The target is a DNA-packaging protein from Anaerococcus.

Target sequence: MKNAEKIDSLTTLVKQREGILNSVQDEYIKAIVEGVIKELEKQHGISVNLDDMDIFMLIVDMASFRYSNRDSIEGFPKHLEYRLRNFYINKSNDIEGE

Starting nanobody sequence: DVQLVESGGGLVQPGGSLRLSCAASESIFGLYSMAWYRQGPGEQRELVAVILIDGDTIYADSVKGRFTISRDNAKNMVYLLMSNLRPEDTAVYYCNRIFGEPWGQGTQVTVSS

Here is the predicted structure of the unmutated complex.
């Protein structure tokens, strides 16, 4: 399993989304990415497959939100919550329909 | 201002193959994760394939096992090899860095009997 390389790639994509050009905050952003993965697994019961484009891009968007709103206690915006819910439903259906 | 030029599209029968190419006016492909997107008639542009900076690739479920993204950083080129094409793959295909602008003109792929 190459999750460590994919976690670094997720971190890089968060930086690309946020326009960050240096590496000063790399470990901080990586910790946010890892926290989002744990949140999906622990709080939502989703087995995270980093080869799944939908979950990969969801993690980037969730982590980017956490990074941009790091001084806020607000939850995720509704559009991210809907994507999470739809991924959960679609994953159950797609496994059966493969 | 980076210009993106997609090429290699065309009309193919179902089950056929095409290789799309993407050239950029500047050497950007080694600095960014790159992607192919597509936009069907009346649809929003959707992400099809990603090649990450480290060379790892990710595909939309609808194209897994049929499409291969690759790049040649020395030539500043990104490619999409499409095989076993289906009518639902009909779209204008675009390349870009992920979250990037501007967009090129795209290259039309039409899969029809």
């Amino acid at each position: 399993m190459k999750n460590a390389e994919k976690i670094d790639s997720l971190t890089t994509l968060v930086k690309q989304r946020e326009g960050i050009l240096n590496s000063v905050q790399d470990e901080y952003i990586k910790a946010i990415v890892e926290g989002v993965i744990k949140e999906l697994e622990k709080q939502h019961g989703i087995s995270v497959n980093l080869d799944d484009m939908d979950i990969f891009m969801l993690i980037v968007d969730m982590a980017s939100f956490r990074y941009s709103n790091r001084d806020s206690i607000e939850g995720f915006p509704k559009h991210l919550e809907y994507r999470l819910r739809n991924f959960y439903i679609n994953k159950s259906n797609d496994i059966e329909g493969e | 201002d980076v210009q993106l030029v997609e090429s290699g599209g065309g009309l193919v029968q179902p089950g056929g193959s095409l290789r799309l190419s993407c050239a950029a006016s500047e050497s950007i492909f080694g600095l960014y994760s790159m992607a192919w997107y597509r936009q069907g008639p009346g649809e929003q542009r959707e992400l099809v394939a990603v090649i990450l900076i480290d060379g790892d690739t990710i595909y939309a479920d609808s194209v897994k096992g049929r499409f291969t993204i690759s790049r040649d950083n020395a030539k500043n080129m990104v490619y999409l090899l499409m095989s076993n094409l289906r009518p639902e793959d009909t779209a204008v295909y675009y390349c870009n860095r992920i979250f990037g602008e501007p967009w090129g003109q795209g290259t039309q792929v039409t899969v029809s009997s």

All structures and binding effects described here are inferred by computation, not measured.

## Step 1: Leu52Gln, Ile58Leu and Phe99Ile

In the binder's CDR2, Leu52 touches target Leu13 and Phe56, and Ile58 touches target Met53 and Phe56. In CDR3, Phe99 lies against target Arg17, Met57 and Val60. Changing all three brings a large predicted loss against the parent, the best design so far. The variant cannot be placed reliably on the target. Lost hydrophobic contact is a plausible cause, but no single change can be blamed.

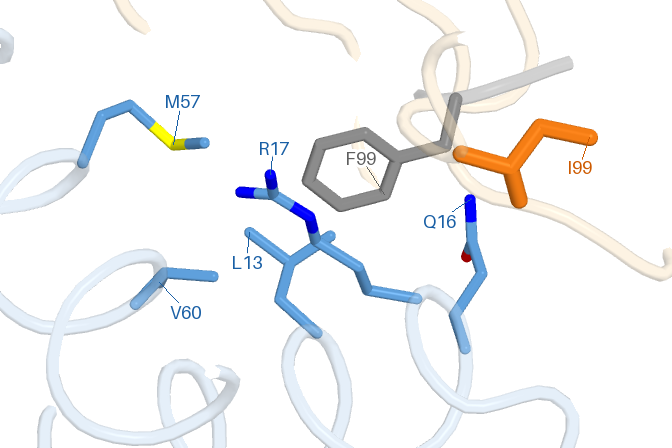
Phe99Ile near target Arg17, Met57 and Val60, with the old side chain gray, the new one orange and target residues blue. Dashes in these pictures mark polar contacts in a single prediction; the discussion ignores those that don't recur across predictions.

## Step 2: Tyr59Ser

Binder Tyr59, in CDR2, only grazes target Met53. With serine, predicted binding is about the same, and the parent stays. Serine makes equally marginal contact, which suggests that the ring contributes little to the interface.

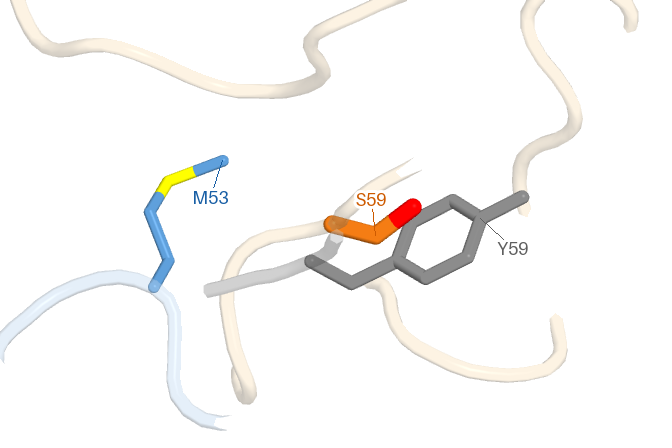
Tyr59Ser beside target Met53.

## Step 3: Ser33Ala

Binder Ser33, in CDR1, hydrogen-bonds through its backbone to target Gln16. Alanine is computed to be neutral and is not adopted. The bond persists, as expected of an interaction that does not use the side-chain hydroxyl.

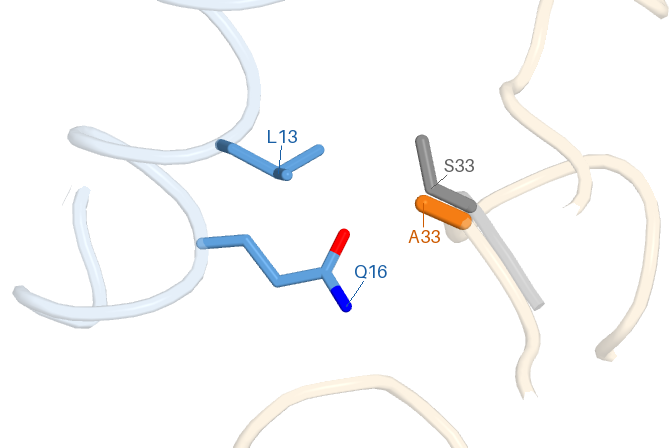
Ser33Ala with target Leu13 and Gln16.

## Step 4: Asp54Tyr

Binder Asp54, in CDR2, forms a hydrogen bond with target Ser9. Tyrosine leaves the expected affinity essentially unchanged, so aspartate remains. The ring rests against target Asp8 and Ser9, and this packing may roughly repay the lost bond.

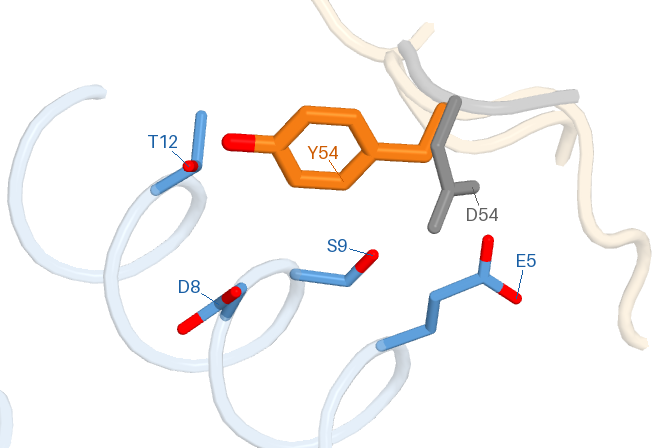
Asp54Tyr with target Glu5, Asp8, Ser9 and Thr12.

## Step 5: Tyr32Asn and Leu52Phe

Binder Tyr32, in CDR1, leans on target Gln16, while Leu52 meets target Leu13 and Phe56. The double variant is predicted to bind far more weakly and is set aside. It has no dependable bound model, so contacts cannot explain the loss or show whether either change would be harmful alone.

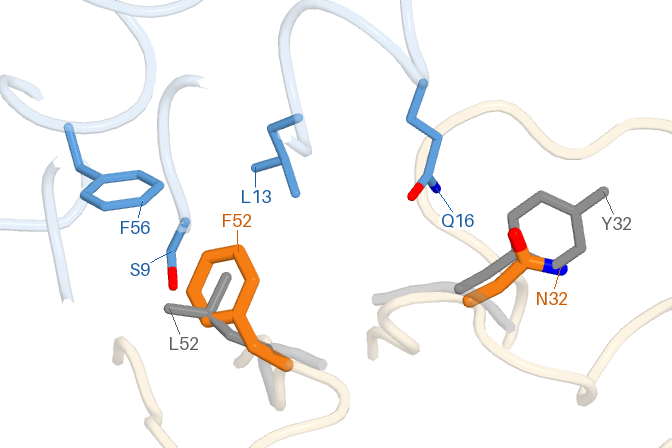
Leu52Phe and Tyr32Asn, overlaid on the parent's pose, with target Ser9, Leu13, Gln16 and Phe56.

## Step 6: Ile98Gln

Binder Ile98, in CDR3, contacts target Leu13 and makes a backbone hydrogen bond to target Gln16. Glutamine is expected to reduce affinity sharply, and the parent is retained. The variant's placement is uncertain, but a likely difficulty is that a polar amide beside leucine would give up water without finding a hydrogen-bonding partner.

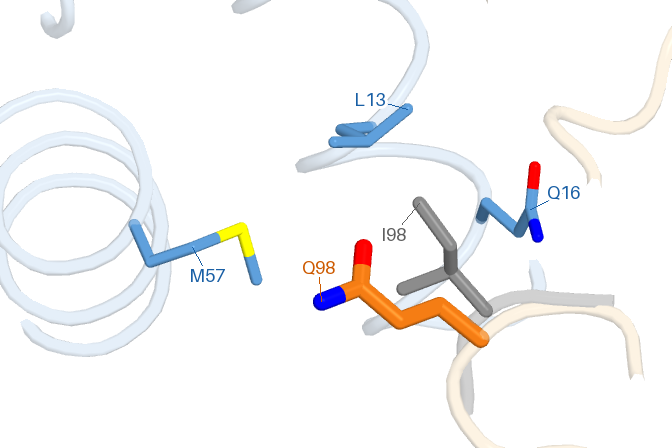
Ile98Gln, overlaid on the parent's pose, with target Leu13, Gln16 and Met57.

## Step 7: Ile58Leu

Binder Ile58 sits against target Met53 and Phe56. On its own, the change to leucine is computed to be favorable, and the variant becomes the parent.

Leucine keeps those contacts and also reaches target Asp51. Moving the branch farther from the backbone probably lets the same hydrophobic volume fit better. The gain comes despite apparent costs in the framework: binder Lys64 loses its hydrogen bond to the backbone of target Asp51, and binder Asp61 approaches the similarly charged target Asp54.

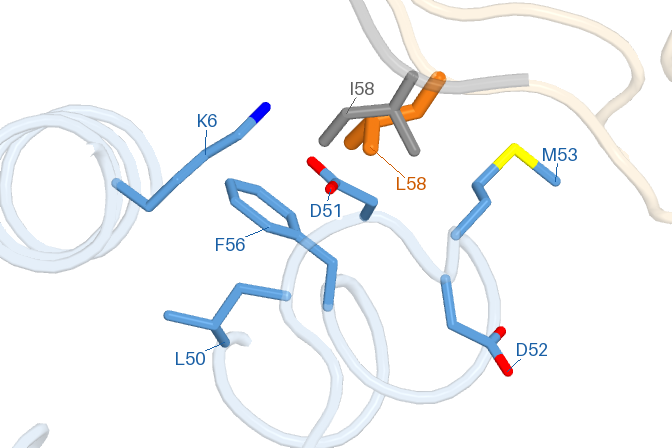
Ile58Leu with target Asp51, Met53 and Phe56.

## Step 8: Asp56Phe

Binder Asp56, in CDR2, forms a salt bridge with target Lys6 but also lies near the negative charge of target Glu5. The phenylalanine variant is predicted to bind more tightly and is carried forward.

The new ring lies against target Lys6 and the target's own Phe56. A salt bridge beside a repelling charge may be worth little overall. Phenylalanine removes that repulsion and can pair with both an aromatic ring and the hydrocarbon part of lysine.

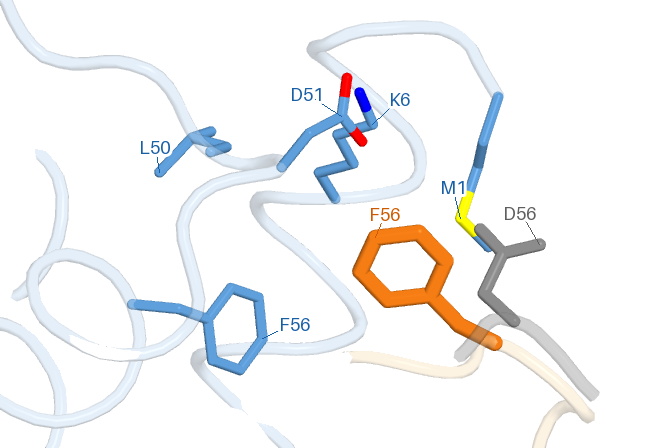
Binder Asp56Phe with target Met1, Lys6 and Phe56.

## Step 9: Ser33Ala, Leu52Phe and Ile98Val

Binder Ser33 and Ile98 both hold target Gln16 through their backbones. Ile98 and Leu52 share target Leu13, and Leu52 also touches target Phe56. Together the changes give a predicted gain, and all three enter the parent.

Ala33 and Val98 preserve the earlier contacts, while Phe52 adds target Ser9. Binder Phe56 now also reaches Ser9, and Phe99 reaches target Gln16, although binder Asp54 loses its bond to Ser9. A larger residue at 52 and a smaller one at 98 may fit together around Leu13, but neither is tested in isolation. Leu52Phe was also part of the predicted loss in step 5, so the surrounding residues appear to matter.

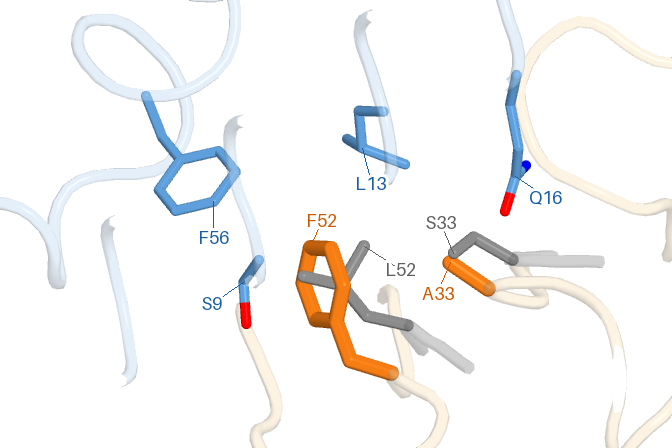
Leu52Phe and Ser33Ala with target Ser9, Leu13, Gln16 and Phe56.

## Step 10: Phe99Asn

Binder Phe99 now spans target Leu13, Gln16, Arg17, Met57 and Val60. Asparagine is computed to be strongly unfavorable and is not kept. Only a faint contact with Arg17 survives. The small polar side chain presumably cannot cover this largely hydrophobic patch between helices.

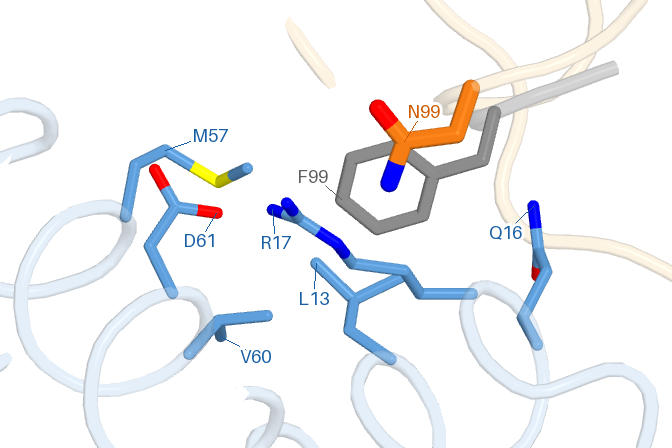
Phe99Asn with target Leu13, Gln16, Arg17, Met57 and Val60.

## Step 11: Phe99Trp

The same binder ring, seated between the target's helices, is exchanged for a larger aromatic. This is expected to reduce affinity, though less severely than asparagine, and phenylalanine stays. Tryptophan retains target Leu13, Arg17, Met57 and Val60 but loses Gln16. The site seems to select for shape as well as hydrophobicity.

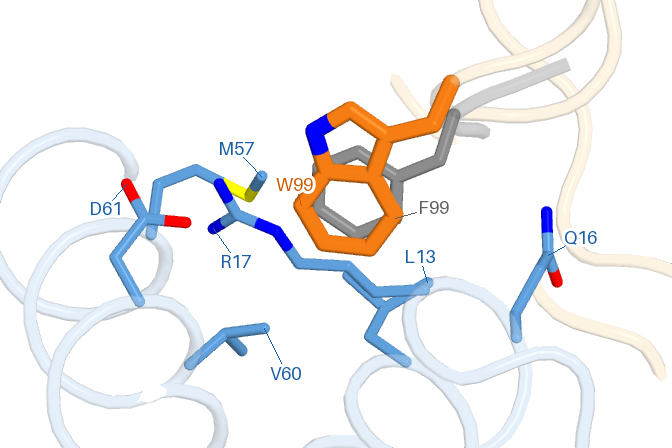
Phe99Trp with target Leu13, Gln16, Arg17, Met57 and Val60.

## Step 12: Tyr32Asn and Asp54Asn

Binder Tyr32 rests on target Gln16, while binder Asp54 now only skims target Met1, Glu5 and Ser9. The pair of changes is expected to enhance affinity, and both are carried forward.

Asn32 still contacts Gln16. Asn54 hydrogen-bonds to Ser9 and to the backbone of Glu5. Unlike aspartate, asparagine can donate a hydrogen bond, and it brings no negative charge toward Glu5. That makes position 54 the likelier source of the gain, though the two effects are not separated.

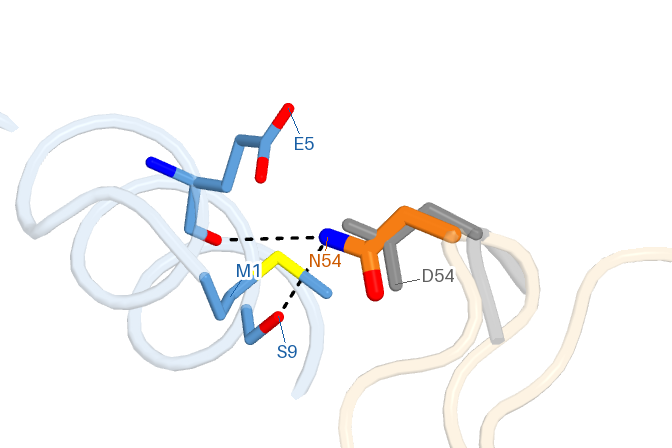
Asp54Asn with target Met1, Glu5 and Ser9.

## Step 13: Phe52Ser

Binder Phe52 covers target Ser9, Thr12, Leu13 and Phe56. Serine causes a large predicted loss, leaving the parent in place. It merely brushes Ser9. Binder Asn54 also loses its hydrogen bonds, and Phe99 parts from target Leu13, suggesting that the ring at 52 helps to seat its neighbors.

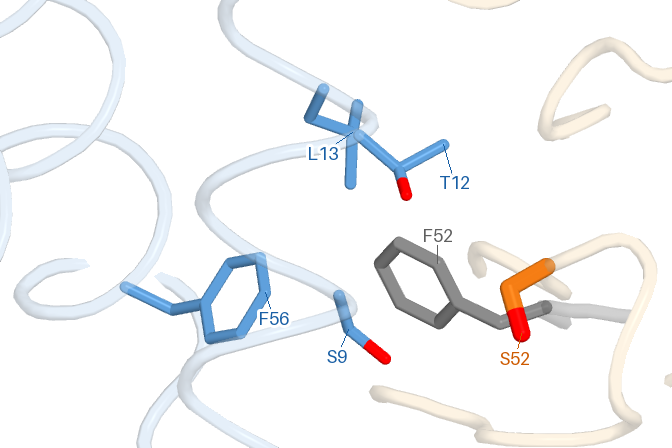
Phe52Ser with target Ser9, Thr12, Leu13 and Phe56.

## Step 14: Val98Ala

Binder Val98 touches target Leu13 and bonds through its backbone to target Gln16. Alanine is predicted to bind about equally well, and valine is retained. The Leu13 contact disappears while the hydrogen bond holds. That packing thus seems dispensable, and the loss in step 6 more likely reflects glutamine's polarity or length.

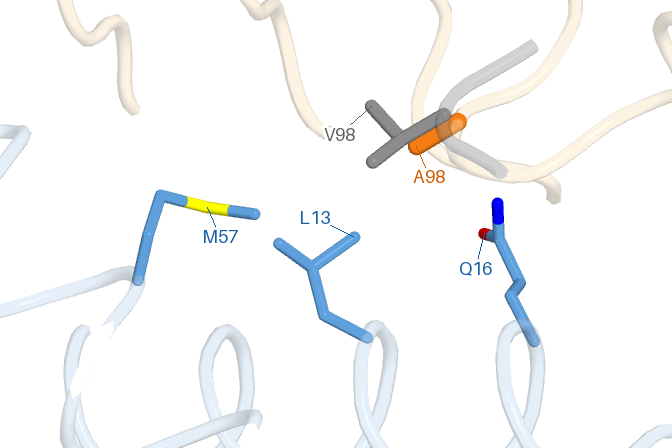
Val98Ala with target Leu13, Gln16 and Met57.

## Step 15: Asn32His, Phe52Leu and Phe56Tyr

Binder Asn32 meets target Gln16, and Phe52 covers target Ser9, Thr12, Leu13 and Phe56. Binder Phe56 touches target Met1, Lys6, Ser9 and Phe56. The combination is computed to be highly unfavorable and is dropped.

His32 keeps Gln16, but Leu52 retains only Ser9, and Tyr56 only Met1 and Lys6. Binder Asn54 loses its bond to target Glu5, and Phe99 its contact with Gln16. Withdrawal from the target's hydrophobic Leu13 and Phe56 may explain the result. Leucine reached both in earlier parents, so its smaller size is unlikely to be the whole cause.

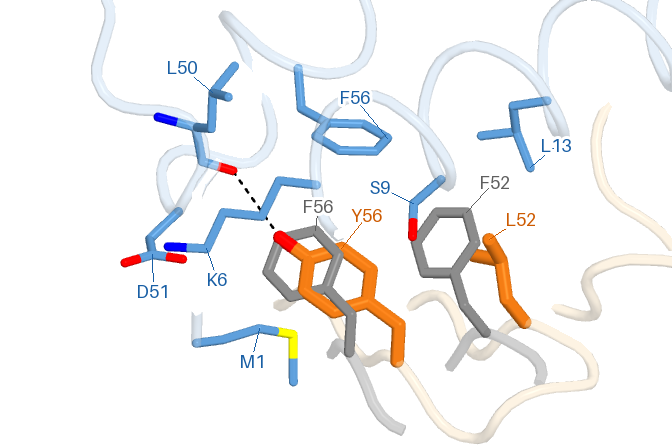
Binder Phe56Tyr and Phe52Leu with target Met1, Lys6, Ser9, Leu13 and Phe56.

## Step 16: Leu58Pro and Phe99Pro

Binder Leu58 lies on target Asp51, Met53 and Phe56, and Phe99 on target Leu13, Gln16, Arg17, Met57 and Val60. With two prolines the variant is predicted to bind much more weakly, and the parent stands. Pro58 scarcely reaches Met53, and Pro99 keeps only Gln16 and Arg17. Lost hydrophobic packing is the probable cause, perhaps compounded by proline's restriction of the backbone.

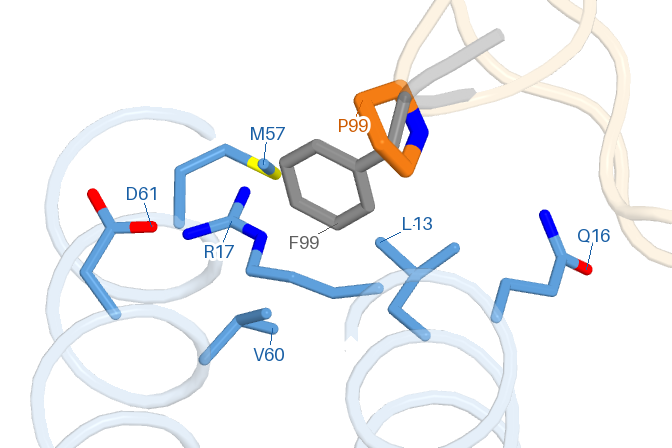
Phe99Pro with target Leu13, Gln16, Arg17, Met57 and Val60.

## What the predictions favor

The best design comes from step 12 and is predicted to bind far more tightly than the starting nanobody. It carries Tyr32Asn, Ser33Ala, Leu52Phe, Asp54Asn, Asp56Phe, Ile58Leu and Ile98Val.

Final sequence: DVQLVESGGGLVQPGGSLRLSCAASESIFGLNAMAWYRQGPGEQRELVAVIFINGFTLYADSVKGRFTISRDNAKNMVYLLMSNLRPEDTAVYYCNRVFGEPWGQGTQVTVSS

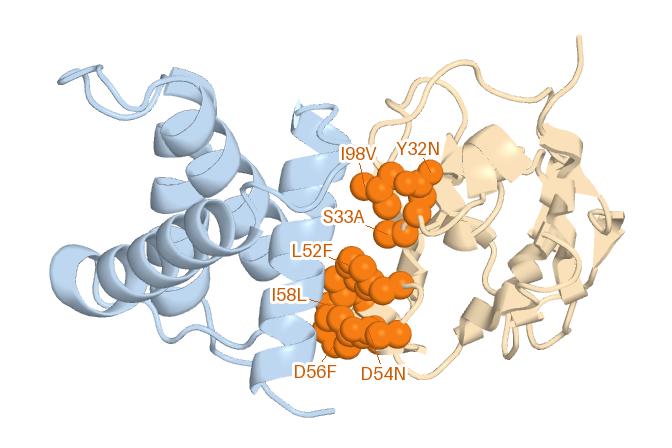
The final complex, with the target pale blue, the binder pale orange and side chains that differ from the start as orange spheres.

The predictions favor hydrophobic coverage of the helical surface formed by target Leu13, Met53, Phe56, Met57 and Val60. In the binder, this means phenylalanine at 52, 56 and 99 and leucine at 58, alongside framework Leu47 on the two methionines. Hydrogen bonds complete the interface: from a neutral amide at binder position 54 to target Glu5 and Ser9, from the backbone at 33 and 98 to target Gln16, and from Lys64 to target Asp51, a bond that reappears in the final model. Binder position 98 suits a compact nonpolar residue, while 33 and 59 tolerate the smaller side chains tried.

The predictions disfavor small polar residues at binder positions 52 and 99, the larger tryptophan at 99, glutamine at 98, and paired prolines at 58 and 99. Near target Glu5, they prefer neutral side chains that pack or hydrogen-bond well to acidic ones, even at the cost of a salt bridge.